# A nanobody against a Flavobacterium response regulator

The target is a response regulator from Flavobacterium, possibly a single domain of the full protein. Its site combines exposed nonpolar side chains on a helix with nearby lysines, acidic loops and a strand.

Target sequence: MKQLDTILLIDDDFATNYLHKKIISKSGIDTPIEVANDGEEGINKLLSLNKSINNENATILVFLDLNMPVMDGWGFLKQFAIIRSTVLCNVDLYVLSSSINPDDKARATSNSLVIDYYPKPLSIATLKNIRSNYL

Starting nanobody: QVKLEESGGGLVQAGGSLRLSCAASGRTSSINDVGWFRQTPGKERELVAAIRILDGRTHYADSVKGRFTISRDNAKSTVYLQMNSLKPEDTAVYYCAAQVYGESDLYWGPGTQVTVSS

Computed backbone of the complex, before any changes:
């Protein structure tokens, strides 16, 4: 099973990021959490984490919001696809959204870089299930 | 670096009002958001209200909606929390915290005590 090294929250909303940090902690997950406030910062932090971790057995767990200023979640996915071959670490990416639009879910889940799609906010049950995939 | 300092706490009777101030110094132009949190002994710190510095967008906890108002004065690098219709359950240490763009951890002030007597 893969090692979970870092969680990266990519979301522009202060209250959502704080809530998710608390829910992650309540789920029994002590993994370090990094925050990015738009897709561009998300890409930069992902690359920085990959370089500093420098370990093909380590996993960066990404929770990606779709609606953000500057670069949205779709823009992040496009850029990540371009740079994916340069990333040594495992990247497990989930899309989060408050959208009830089934087209957004279908589009997200058809992207090979996306593991799954969940509504915001993340639940403790969802996080515990995700956590069970790691050492 | 960002430094935060709260002021305006004190003792007030139920139904009364207080206004808290959070003065920011240092690299204040990098602050995205400021939040007010509160903590009672033995409980976790909870988010009370937050404001986006550039556009003024706000967030409030359900327990304070309609009673508390968060606002900003960007020229003074200061965020305020106006607390009206105070209840004994609002008694807590109130902290301000700032989120700086590009940084994952919050900057915290030392806190100010608010005590609401019945």

Numbering runs sequentially along each chain, without an antibody scheme. The nanobody's framework and three binding loops (CDR1 to CDR3) cover target F14, A15 and Y18, while CDR2 also reaches target D12 and CDR3 extends toward target E34, E41 and K45.

All structures and binding outcomes here come from prediction, not measurement. Each mutant is built on and compared with the baseline, the best design so far, and replacements always refer to the nanobody.

## The loops around the target helix

H59F+S104F is predicted to diminish binding. In the baseline, H59 in CDR2 rests against target A15, and S104 in CDR3 hydrogen-bonds with target K21, E34, V35 and K45. Phenylalanine plausibly fits that polar niche poorly, but the mutant has no reliable modelled pose in which to check this.

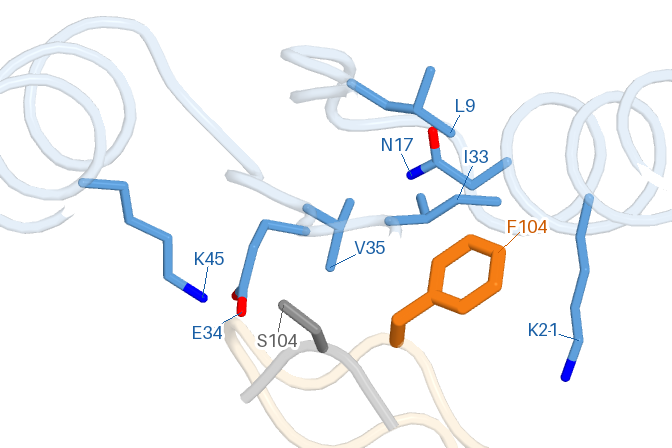
S104F near target K21, E34, V35 and K45, with the old side chain gray, the new one orange and target residues blue. Only one of the repeated predictions is pictured each time, with dashes for its possible hydrogen bonds; the description keeps to bonds found in a majority of the models.

With D33Y+R57N, computed binding is essentially unchanged, and the baseline stays. Tyrosine in CDR1 lies against target F14, as aspartate does. In CDR2, the R57 salt bridge and the R52 hydrogen bond to target D12 disappear, so these links seem either dispensable here or compensated.

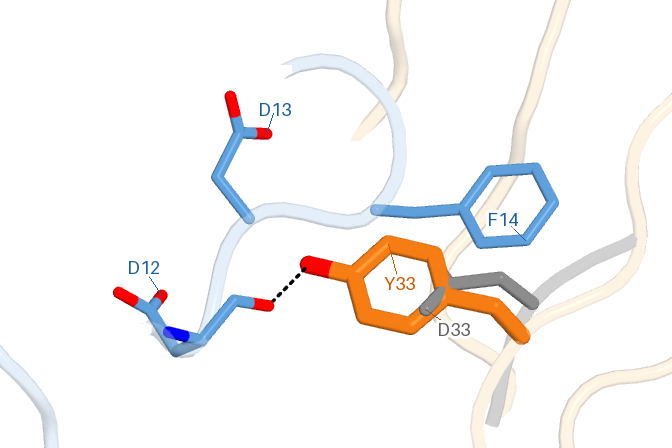
D33Y beside target D12, D13 and F14.

S29F+Q99R+L106N underperforms in silico. Baseline S29, in CDR1, has no lasting contact, whereas Q99 and L106 in CDR3 both touch target F14, and Q99 hydrogen-bonds to target N37. Disturbing the ring's surroundings may be the cause, although the mutant cannot be placed with confidence.

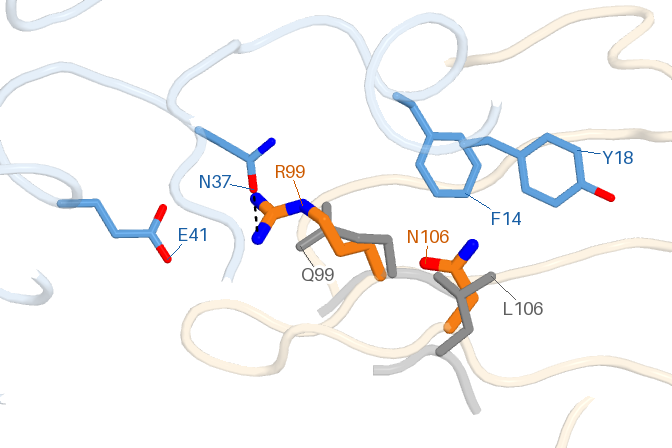
Q99R+L106N with target F14, Y18, N37 and E41.

The calculation is about neutral toward D33Q+V34I+Y101R, which is not kept. In CDR1, Q33 still meets target F14 and adds a hydrogen bond to the target D12 backbone, while I34 only grazes the ring. In CDR3, arginine gives up tyrosine's packing on target N37 and E41 and its hydrogen bond to target D38. The gain and losses may cancel.

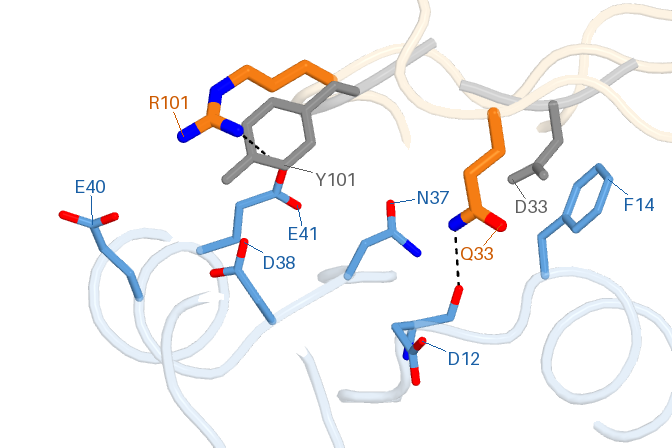
D33Q+Y101R among target D12, F14, N37, D38 and E41.

Y101F+S104T is predicted to destabilize the complex. Both CDR3 replacements look conservative, yet one removes the hydroxyl that probably bonds to target D38, and the other adds a methyl group close to target E34 and V35. No trustworthy pose emerges, and either could be responsible.

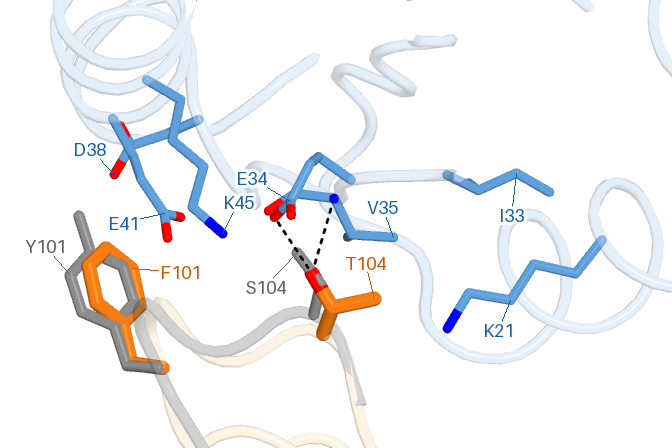
Y101F+S104T near target K21, E34, V35, D38, E41 and K45.

Computed binding goes down with H59Y+G102S. The baseline's G102, in CDR3, uses its backbone to hydrogen-bond with target E41 and K45. Serine may restrict a backbone shape that glycine allows, or tyrosine may crowd target A15, but the mutant's placement is too uncertain to tell.

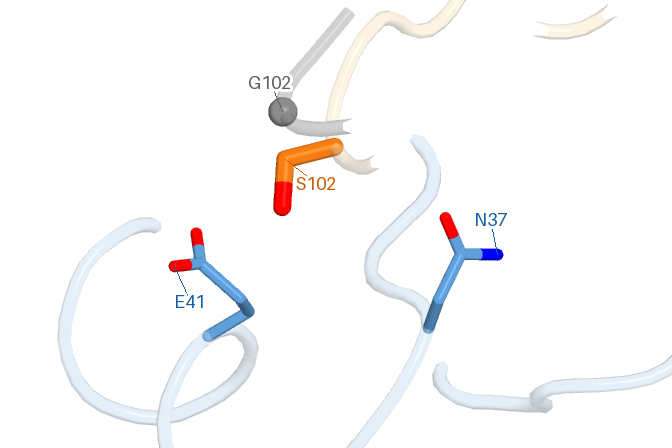
G102S beside target N37 and E41.

## The rim at target N37 and the surface beside F14

N32L+I53M is predicted to boost binding greatly and becomes the baseline. In CDR1, leucine packs against target N37 where asparagine makes a hydrogen bond, and nanobody Q99 also loses its bond to that residue. Position 53 in CDR2 has no persistent contact before or after. Exposed hydrogen bonds compete with water, so nonpolar packing may be a profitable trade, though the two replacements are not tested separately.

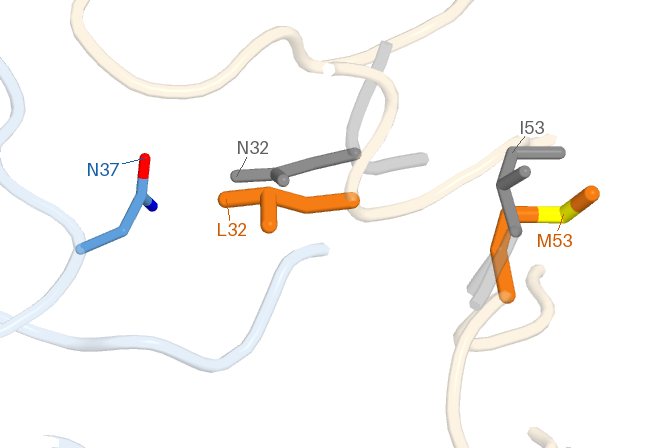
N32L+I53M with target N37.

G35V+S104T is strongly disfavored by the calculation. Valine in CDR1 presses on target F14, which glycine hardly reaches, and the nanobody shifts. Its T104 merely brushes target K45, losing serine's hydrogen-bond network, and its D33 ends up near the like-charged target D13. Added bulk at either position may prevent the loops from seating.

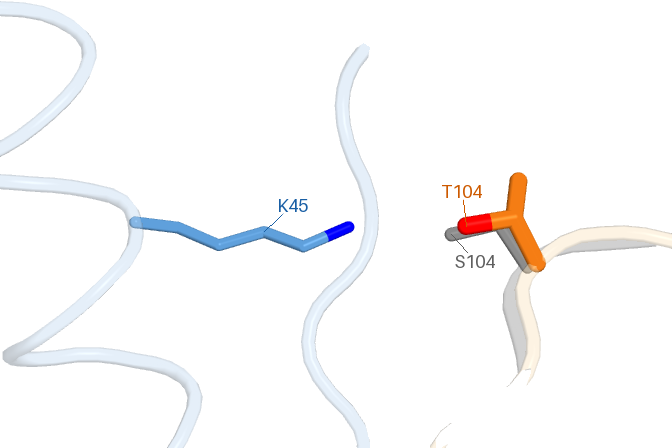
S104T near target K45, with the old nanobody laid onto the new pose.

L32W+A50T makes little difference to computed binding and is set aside. Tryptophan covers target N37 and P69 and hydrogen-bonds to the target D12 backbone, while threonine in CDR2 keeps alanine's contact with target F14. The rim appears to have room for a large ring, but the added contacts bring no net predicted benefit.

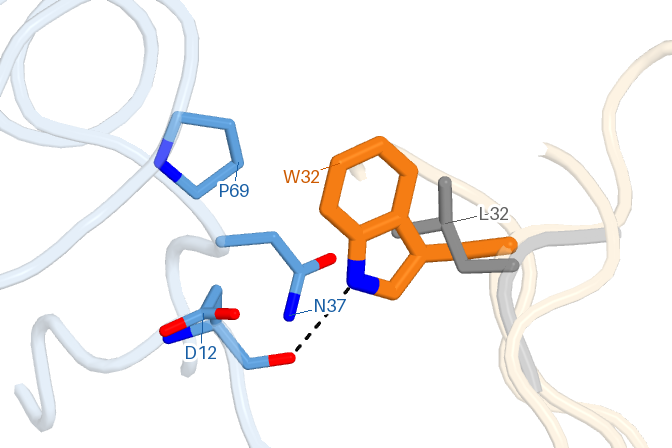
L32W among target D12, N37 and P69.

For L32N+Q99K, computed binding goes down sharply. The restored asparagine scarcely meets target N37, while lysine touches target F14 and V35 and hydrogen-bonds to N37. Nanobody R52 loses its bond to the target D12 backbone. The cost may lie in losing leucine's packing, in placing a charge against nonpolar groups, or both.

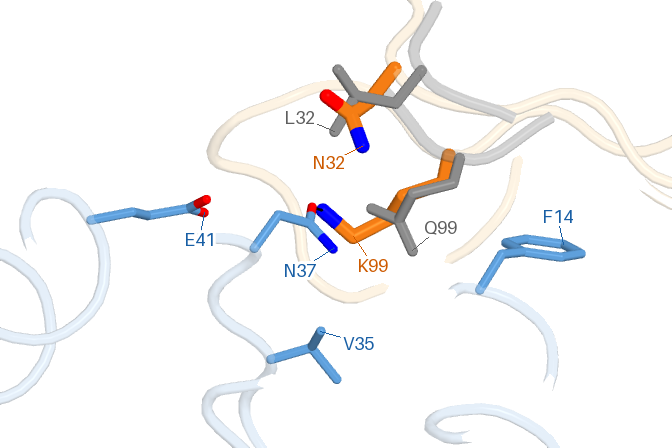
L32N+Q99K with target F14, V35, N37 and E41.

## CDR3 along target F14, K21 and E41

G35S+L106M underperforms badly in silico. Baseline G35 and L106 both lie by target F14, glycine only just reaching it. The mutant lacks a dependable pose, so contacts cannot explain the result. As with G35V, there may be too little room for a side chain at position 35, but again a second replacement clouds the comparison.

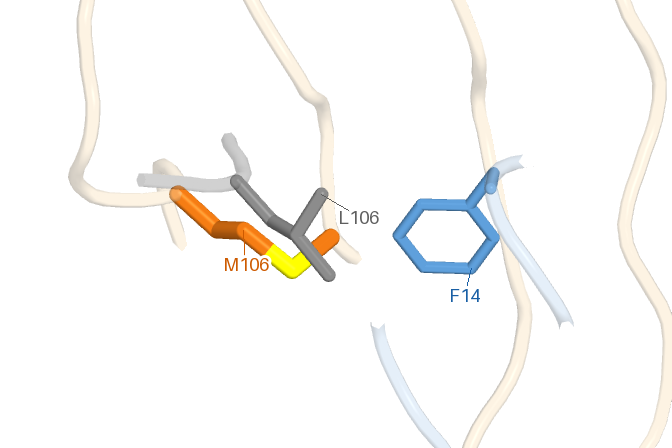
L106M beside target F14.

D33S+V34M+L106D outperforms the baseline in silico, and all three replacements are carried forward. Nanobody D106 stays against target F14 and adds a salt bridge to target K21, suggesting that an acid suits this border between ring and lysine. In CDR1, S33 and M34 keep their predecessors' contacts. Nanobody A97 now packs against target F14 while A50 loosens, and Q99 takes over from R52 in bonding to the target D12 backbone. The salt bridge is an appealing explanation, but no mutant isolates it.

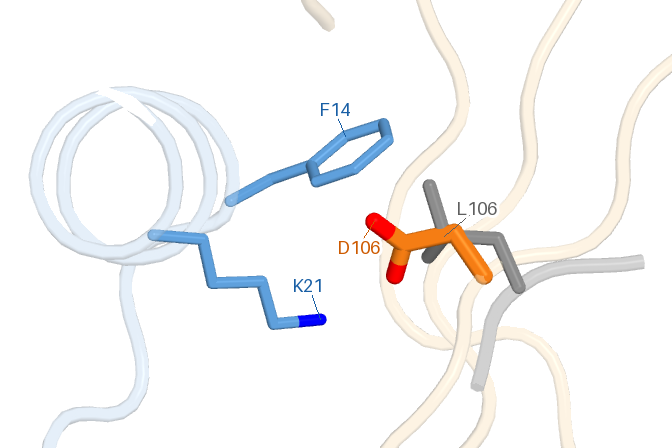
L106D with target F14 and K21.

A98Y+Y101R+G102H is predicted to destabilize the complex severely. In CDR3, Y98 remains at the fringe of target F14, and R101 forfeits tyrosine's fit against target N37, D38 and E41. Nanobody H102 bonds with target N37 and K45, but Q99 loses hydrogen bonds to target D12 and N17, as does S104 to target E34. The new contacts apparently cannot repay the disruption along the loop.

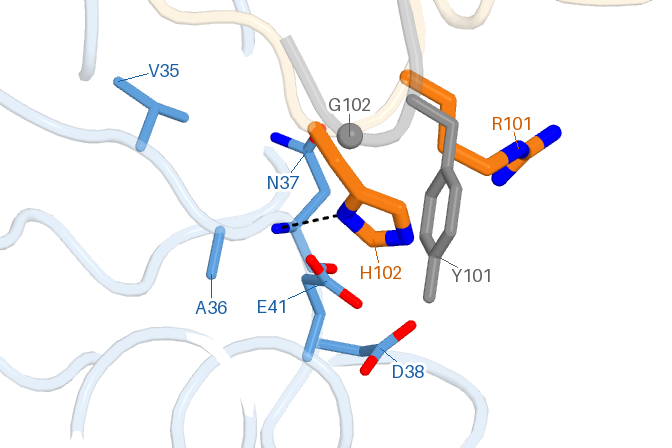
Y101R+G102H near target N37, D38 and E41.

## CDR2 and the target stretch from D12 to A15

Computed binding goes up with A50V+L54T, which becomes the baseline. Both replacements are in CDR2, where A50 by now only skims target F14 and valine restores packing against the ring. Position 54 makes no sustained contact either way. Filling a small nonpolar gap is a plausible reason, although an indirect contribution from threonine remains possible.

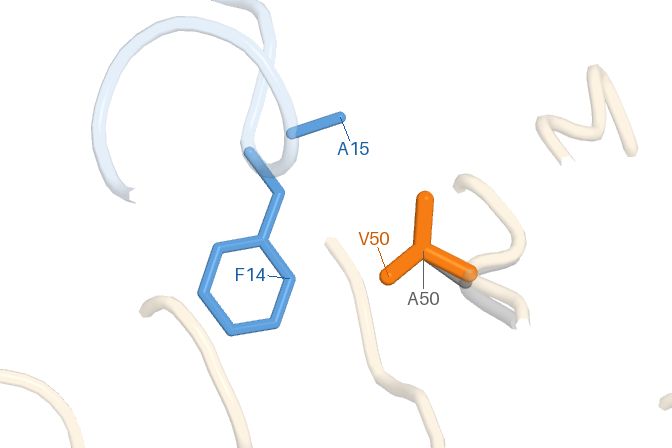
A50V beside target F14 and A15.

R52I+R57K+H59F is predicted to diminish binding substantially. In this baseline, R52 forms a salt bridge with target D12 and R57 with target D13. Both bridges vanish, even though lysine keeps the charge, and phenylalanine loses histidine's contact with target A15. CDR2 seems to lose its hold collectively, since the earlier mutant containing R57N is tolerated.

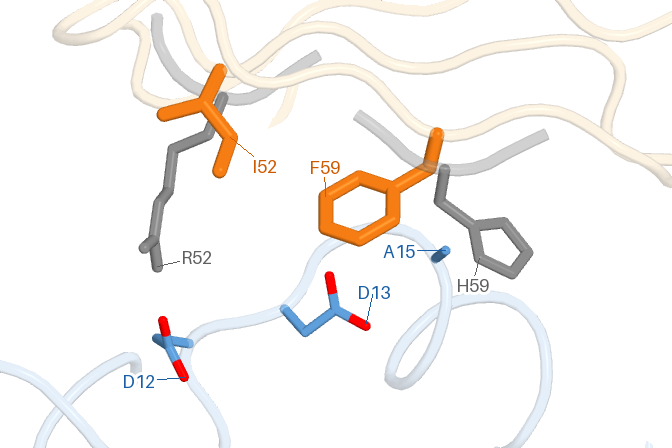
R52I+H59F with target D12, D13 and A15.

The calculation heavily disfavors R52G+A97V. Glycine removes the side chain that pairs with target D12, and valine enlarges a CDR3 residue already touching target F14. Lost charge pairing and crowding are both reasonable guesses, with no credible pose to distinguish them.

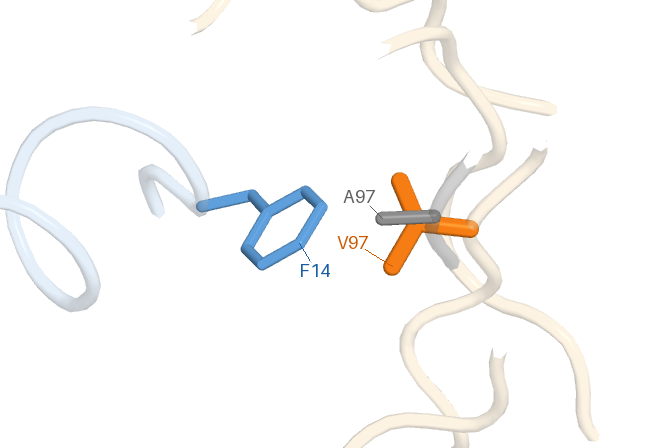
A97V beside target F14.

## The whole interface

The best design is the A50V+L54T mutant, which in full carries N32L+D33S+V34M+A50V+I53M+L54T+L106D. It far outperforms the starting nanobody in silico, and its interface is predicted with confidence.

Final nanobody: QVKLEESGGGLVQAGGSLRLSCAASGRTSSILSMGWFRQTPGKERELVAVIRMTDGRTHYADSVKGRFTISRDNAKSTVYLQMNSLKPEDTAVYYCAAQVYGESDDYWGPGTQVTVSS

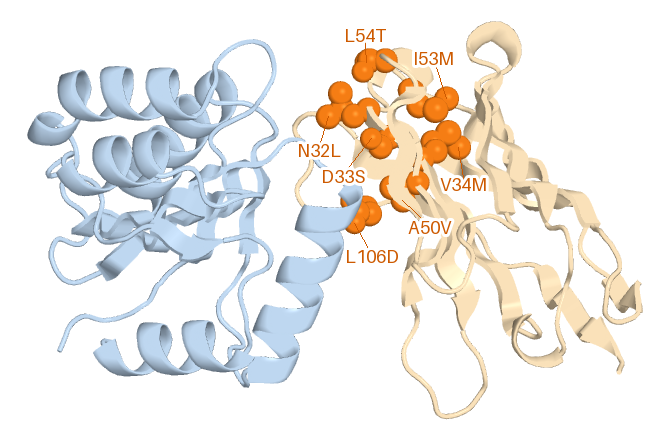
The final complex, with the target pale blue, the nanobody pale orange and side chains that differ from the start as orange spheres.

The predictions favor a snug enclosure for target F14, formed by nanobody S33, F37, V50, A97, Q99 and D106, with glycine retained at 35. Framework F37, L47 and W108 extend the nonpolar cover over target A15 and Y18. At nanobody position 32, leucine or tryptophan suits packing on target N37, while position 33 tolerates varied side chains.

Around this center, the favored design matches charges: nanobody R52 and R57 face target D12 and D13, nanobody D106 faces target K21, and framework E44 faces target K22 and K26. CDR3 keeps small residues, G102 and S104, for close hydrogen bonding, with Y101 lying over target N37, D38 and E41.

The calculations argue against enlarging nanobody positions 35, 102 or 104, putting a positive charge at 99, exchanging H59 for a larger ring, or removing R52. Each warning comes from mutants with several replacements, so it marks a recurring pattern rather than the isolated effect of one side chain.